The target is a bacterial DUF302 domain-containing protein.

Target sequence: MPVASFHEYARNLSDHLHETLRSGQAKTLVLEVDQRSVTRGQISGLLTFEDQSELHFREFIDVSQPEPKLAFAYHYQGAERELIFRYDNAAHRPSLAIYPHKHIETAVVECPVPTLAGVIDEILKRREL

Starting minibinder sequence: MYTVIIYWRGRRFLILIIPGSVPGDRPSIRAEAERLVKRHDPEFDPDEIDRIEIYPPRPEELN

Predicted structure:
Amino acid sequence: MPVASFHEYARNLSDHLHETLRSGQAKTLVLEVDQRSVTRGQISGLLTFEDQSELHFREFIDVSQPEPKLAFAYHYQGAERELIFRYDNAAHRPSLAIYPHKHIETAVVECPVPTLAGVIDEILKRREL
Amino acid sequence: MYTVIIYWRGRRFLILIIPGSVPGDRPSIRAEAERLVKRHDPEFDPDEIDRIEIYPPRPEELN
């Protein structure tokens, strides 16, 4: 949903993360907020799950832009720090320069822009297996 | 669950949610919070904390 300020964006994200903890779906949260202007800021953090897997996340946001998520990284790793998947929009190879992409064990593929909520849903569905 | 808020380097802040299984005394909660922040950001320095607030589990989280 569109928001008018970075503060509102961060609050909405925080509320969703808090509910994930309250529902027992995740164990711990670290959420770092660095507001840089009314519309811009960085949100990052660490969500730990009951199986000791971890989601490290970072978003750089400007809510005044048509696509507010200017930069992001979502890195999900297992209890022994082995990569399970990673989403980001950083340049790693010429063919995937600035486009959003997903890293899996053996491949890098282009993908739609993810959301933190969607990544958490993916993790929870994966853990049901 | 305990909520810990750390104000760090002036305008940054961190919100931590820590399970209730951590011992409920303030030193134990603070130690766990600092451990989690350090894992999130290895450059974290506890000496730069401006303020720390610890909130107990909400009443609805108790029996």

All structures and outcomes here are computational predictions, not experimental measurements.

## Variant 1

Q: Binder L14, in strand 2, rests against target E32. If L14→M were the only difference from the starting sequence, would binding remain the same?

A: Yes, it is predicted to stay about level. M14 keeps the contact, so another flexible hydrophobic side chain seems acceptable. The starting design remains the parent sequence.

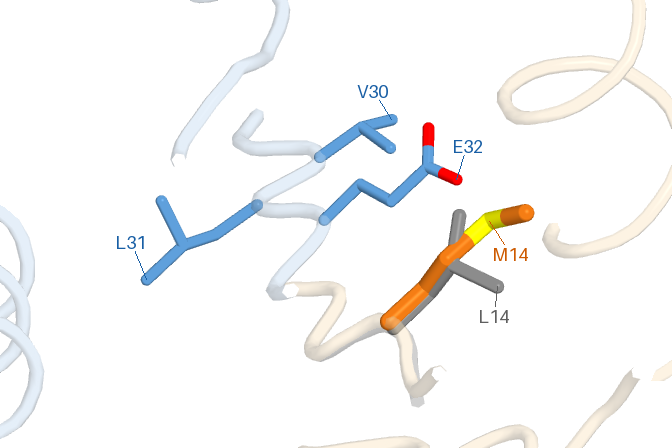
L14→M near target V30, L31 and E32, with the old side chain gray, the new one orange and target residues blue. In every panel, a dashed line is a polar contact in that particular model; the text counts only contacts that most of the models share.

## Variant 2

Q: Binder M1, in the N-terminal loop, touches target L21. Does M1→N make the association less stable?

A: No, modelled stability is about the same. N1 has no lasting target contact, suggesting that the hydrophobic touch adds little. The parent sequence stays.

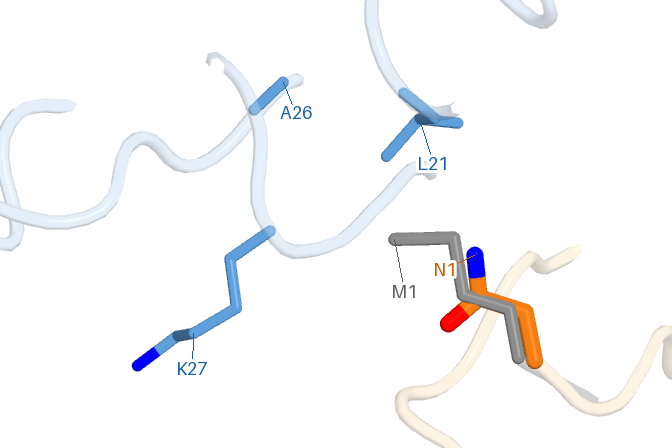
M1→N near target L21, A26 and K27.

## Variant 3

Q: Does L14→Y, at the strand position touching target E32, favour binding or disfavour it?

A: It strongly disfavours predicted binding and is dropped. No reliable pose emerges. Since methionine is tolerated, the rigid aromatic ring may be too bulky.

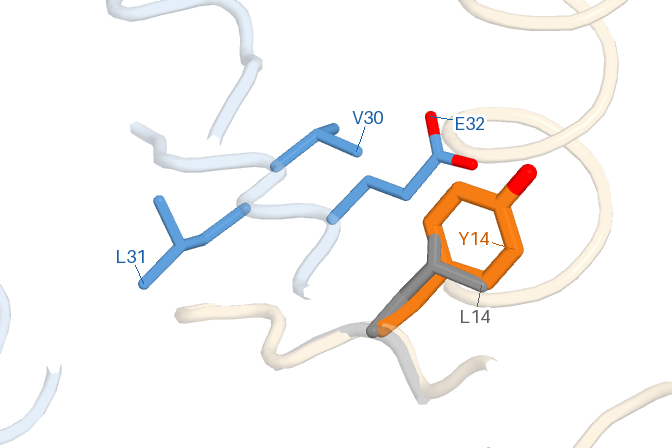
L14→Y near target V30, L31 and E32.

## Variant 4

Q: Binder I15, in strand 2, touches target L31 and hydrogen-bonds to its backbone. Binder R39, in helix 1, lies against target L46 and R81 and forms a salt bridge with E54. Evaluate I15→W/R39→D: better binder, worse binder, or equivalent?

A: Far worse, by prediction, and the pair is discarded. The pose is uncertain. Tryptophan could crowd the strand pairing and aspartate could repel target E54, but neither is tested alone.

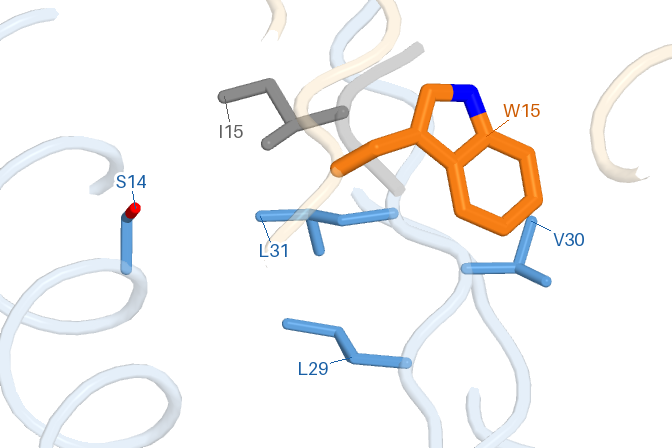
I15→W near target S14, L29, V30 and L31.

## Variant 5

Q: Binder I17, in strand 2, contacts target H18, L21 and L29, pairing with L29's backbone. What verdict would you give I17→V?

A: Neutral; computed binding is flat. The shorter valine loses target H18 but keeps the rest, which apparently suffices. The parent sequence keeps I17.

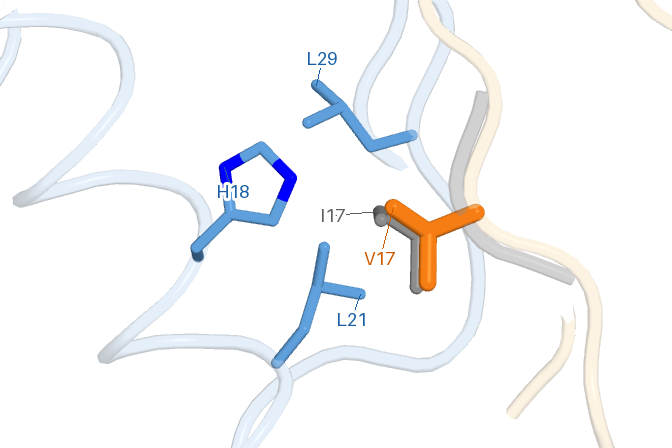
I17→V near target H18, L21 and L29.

## Variant 6

Q: In strand 2, binder R11 and R12 form salt bridges with target D34, and R12 also with E32. Assume R11→G/R12→K were introduced. Is binding predicted to drop?

A: No, it is predicted to hold. G11 loses its bridge, while K12 bridges to target E32 and touches D34, so the D34 bridges look dispensable. Neither mutation is kept.

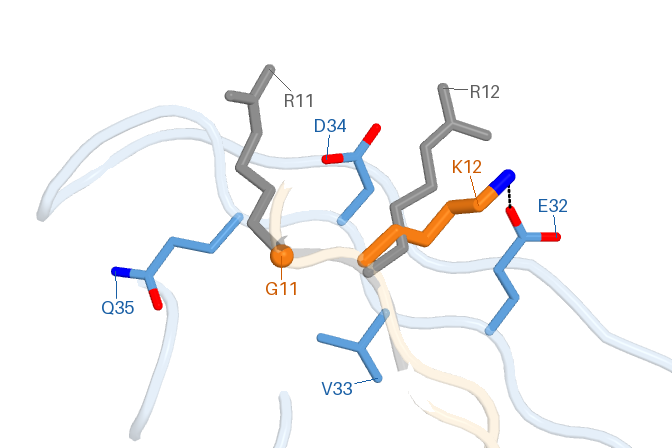
R11→G/R12→K near target E32, V33 and D34.

## Variant 7

Q: Binder W8, in strand 1, grazes target E32, while binder loop residue E61 has no regular partner. If W8→Y/E61→D were the only difference from the parent sequence, would binding remain the same?

A: No, it is predicted to increase greatly, and this becomes the parent sequence. Y8 makes no consistent target contact and D61 only brushes target R22. The contacts do not explain the gain, and neither mutation is isolated.

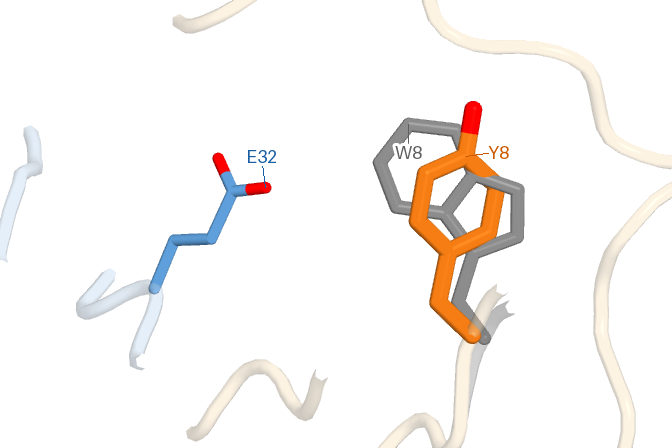
W8→Y near target E32.

## Variant 8

Q: In strand 2, binder F13 rests on target V33 and pairs with its backbone, while binder L14 touches target E32. Does F13→V/L14→H make the association less stable?

A: Yes, much less stable in the model, so both are dropped. V13 keeps only the backbone bond, and H14 still meets target E32. Reduced hydrophobic surface at either position may be responsible.

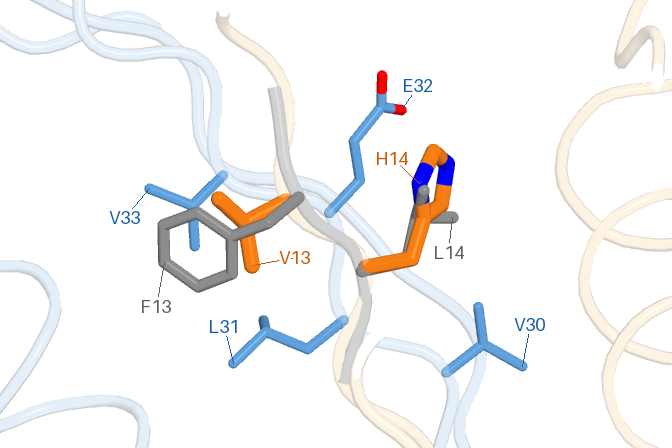
F13→V/L14→H near target L31, E32 and V33.

## Variant 9

Q: Binder loop residue D61 just reaches target R22. Does D61→F favour binding or disfavour it?

A: Neither, the prediction suggests. F61 finds no stable partner, so the negative charge seems unnecessary. The parent sequence is unchanged.

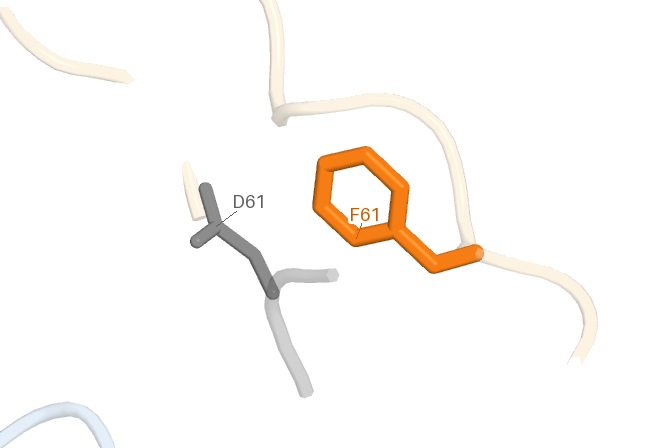
D61→F, with the old binder laid onto the new pose.

## Variant 10

Q: In the binder's C-terminal loop, R58 sits near the similarly charged target R22, and L62 has no persistent target contact. Is R58→Q/L62→I better, worse, or equivalent?

A: Equivalent, as computed, and not adopted. Neither new residue engages the target, and any repulsion relieved is probably minor.

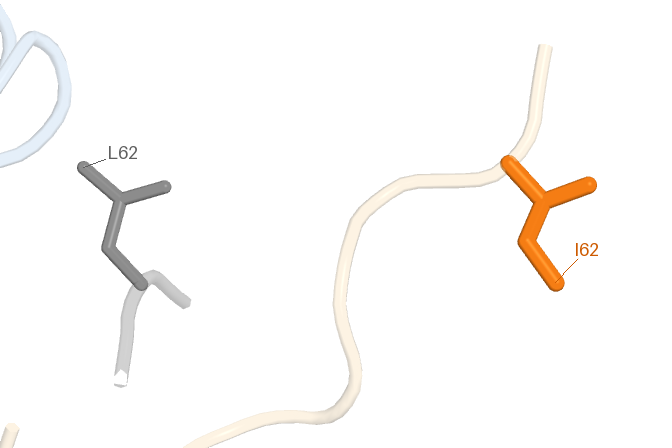
L62→I, with the old binder laid onto the new pose.

## Variant 11

Q: What verdict would you give L62→E, at the same unengaged binder loop position?

A: Neutral; expected binding hardly moves. E62 also lacks a target partner, which may be why the charge is tolerated. The parent sequence stays.

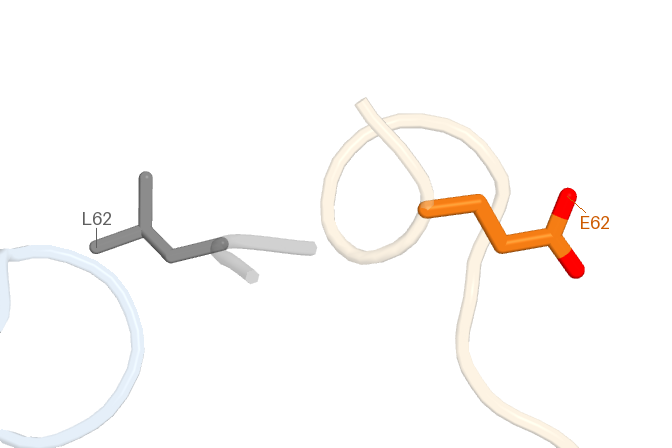
L62→E, with the old binder laid onto the new pose.

## Variant 12

Q: Binder D61 skims target R22, while its loop neighbour L62 has no partner. With D61→S/L62→M, is binding predicted to drop?

A: No, it is predicted to stay level. Neither replacement settles against the target, again suggesting a permissive tail. Neither is carried forward.

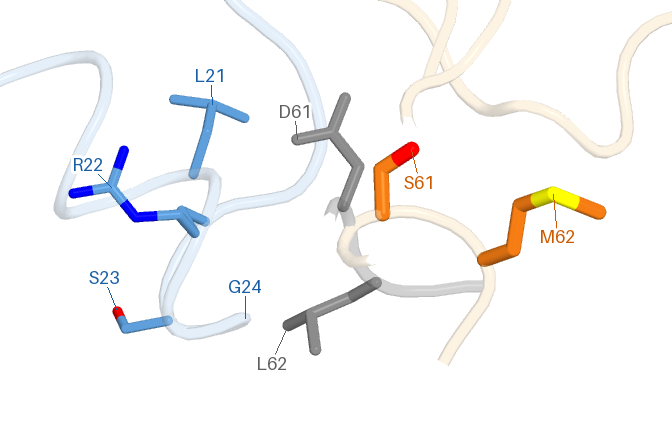
D61→S/L62→M near target L21, R22 and S23.

## Variant 13

Q: Binder I18, in the loop after strand 2, makes no sustained target contact. If I18→M were the only difference, would binding remain the same?

A: No, predicted binding increases, and this becomes the parent sequence. M18 lies against target L21 and K27 and pairs with K27's backbone. The pose shifts: binder L14 now pairs with target L31, and binder R11 and F13 meet target E32. Unbranched methionine may reach L21 more easily, helping the strands pair in a new register.

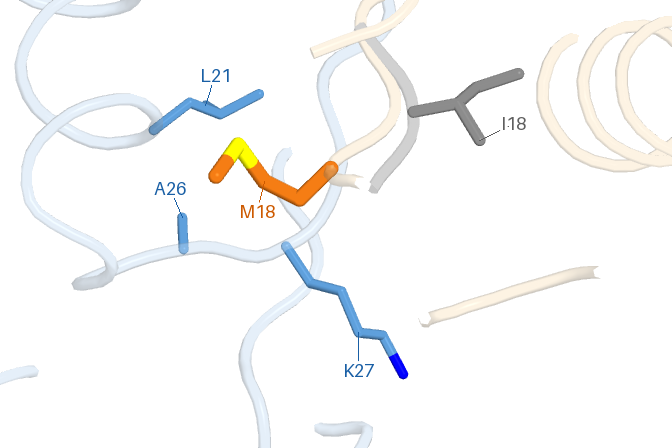
I18→M near target L21, A26 and K27, with the old binder laid onto the new pose.

## Variant 14

Q: Binder F13 now touches target E32, while helix residue R39 contacts target L46, E54 and R81. Does F13→H/R39→K make the association less stable?

A: Yes, modelled stability falls, and the pair is dropped. K39 keeps target L46 and the E54 salt bridge but loses R81. The pose shifts, with H13 pairing with target V33 and binder L14 losing its backbone bond. Either the altered register or lysine's smaller contact surface could be the cause.

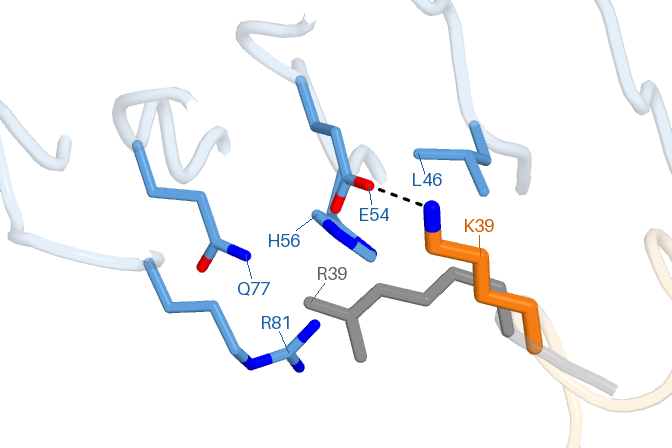
R39→K near target L46, E54 and R81.

## Variant 15

Q: The binder's terminal M1 touches target L21 and R22, and its R39 meets target L46, E54 and R81. Does M1→E/R39→W favour binding or disfavour it?

A: It disfavours computed binding and is not kept. E1 loses both contacts. W39 keeps the same neighbours, but a hydrogen bond replaces the salt bridge to target E54. Either loss could matter.

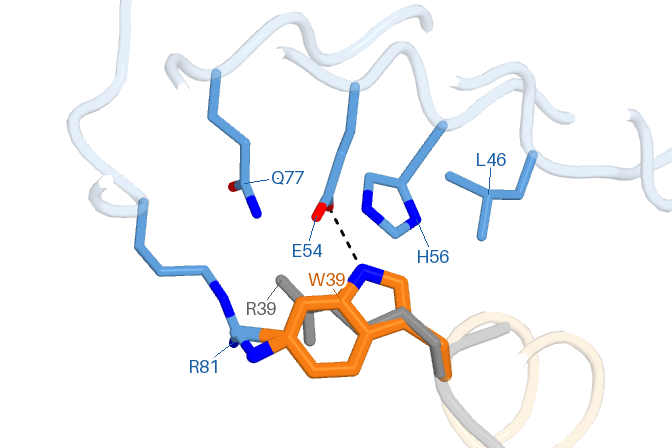
R39→W near target L46, E54 and R81.

## Variant 16

Q: Binder loop residue D61 now forms a salt bridge with target R22. Evaluate D61→K: better, worse, or equivalent?

A: Equivalent, by prediction. K61 loses the bridge, which is perhaps too exposed to water to contribute much. The parent sequence keeps D61.

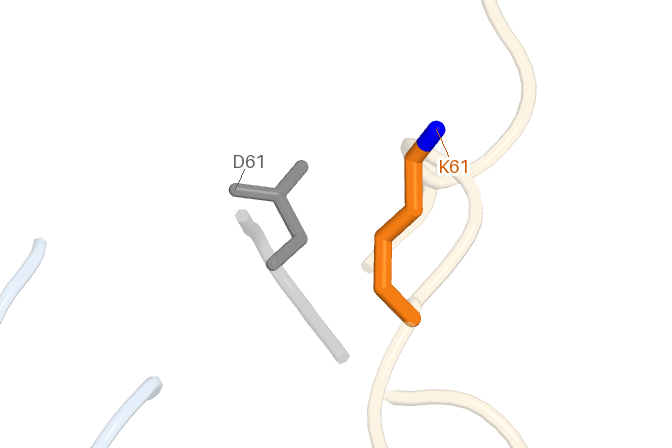
D61→K, with the old binder laid onto the new pose.

## Variant 17

Q: Binder strand residue L14 meets target L31 through both packing and backbone bonding, and binder loop residue S21 touches target K27. What verdict would you give L14→I/S21→A?

A: Neutral; predicted binding is flat, so the parent sequence stays. I14 retains only the backbone bond, and A21 grazes target K27 and T28. Preserved strand pairing may be enough.

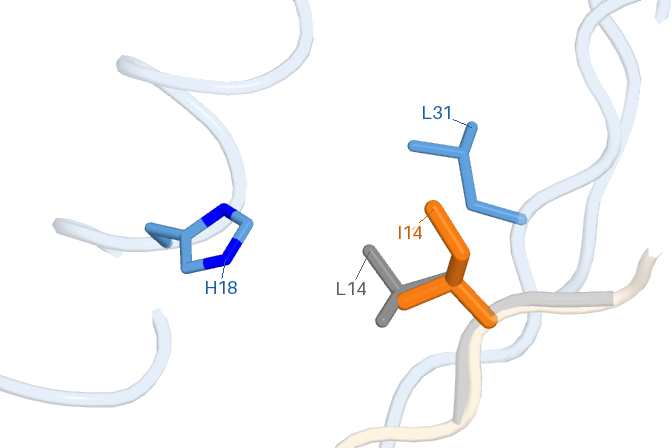
L14→I near target H18 and L31.

## Variant 18

Q: Binder M1 contacts target L21 and R22, and binder F13 contacts target E32. Assume M1→L/F13→N were introduced. Is binding predicted to drop?

A: Yes, it is predicted to drop sharply, and both are discarded. L1 keeps only target L21. The strand returns to its earlier register, with binder N13 and I15 pairing with target V33 and L31. Losing phenylalanine is a plausible cause, though it is not tested alone.

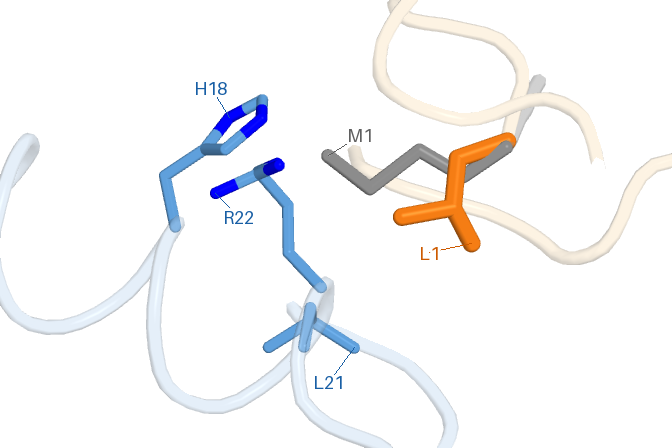
M1→L near target H18, L21 and R22.

## What the predictions favour

The best design is variant 13, carrying W8→Y/I18→M/E61→D. It is predicted to bind far better than the start, with a confidently modelled interface.

Final sequence: MYTVIIYYRGRRFLILIMPGSVPGDRPSIRAEAERLVKRHDPEFDPDEIDRIEIYPPRPEDLN

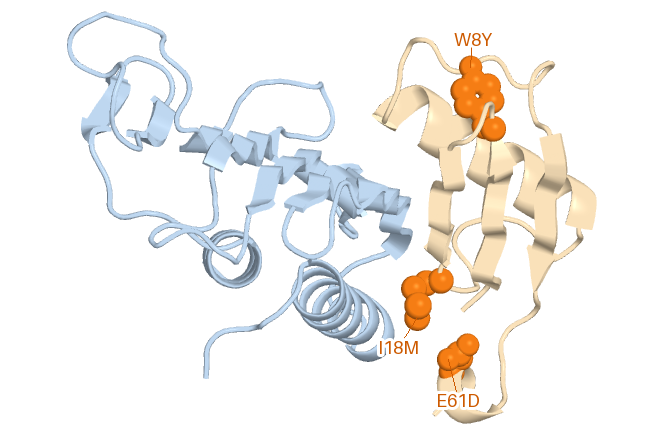
The final complex, with the target pale blue, the binder pale orange and the W8→Y/I18→M/E61→D side chains as orange spheres.

The predictions favour a hydrophobic binder segment paired along the target's strand, with binder L14, L16 and M18 bonding to the backbones of target L31, L29 and K27. Methionine is preferred to isoleucine at position 18, where it reaches target L21. On the binder's helix, R39 supplies packing and a positive charge for target E54, while H40 rests on target V30 and hydrogen-bonds to E32.

Binder F13 and R39 are worth keeping: every variant replacing either is predicted to bind worse, though each carries another mutation. Position 14 accepts aliphatic side chains, whereas variants with tyrosine or histidine there fare badly. Y8 is also worth retaining, although its gain comes jointly with D61 and is unexplained. Binder tail positions 58, 61 and 62 appear free to vary.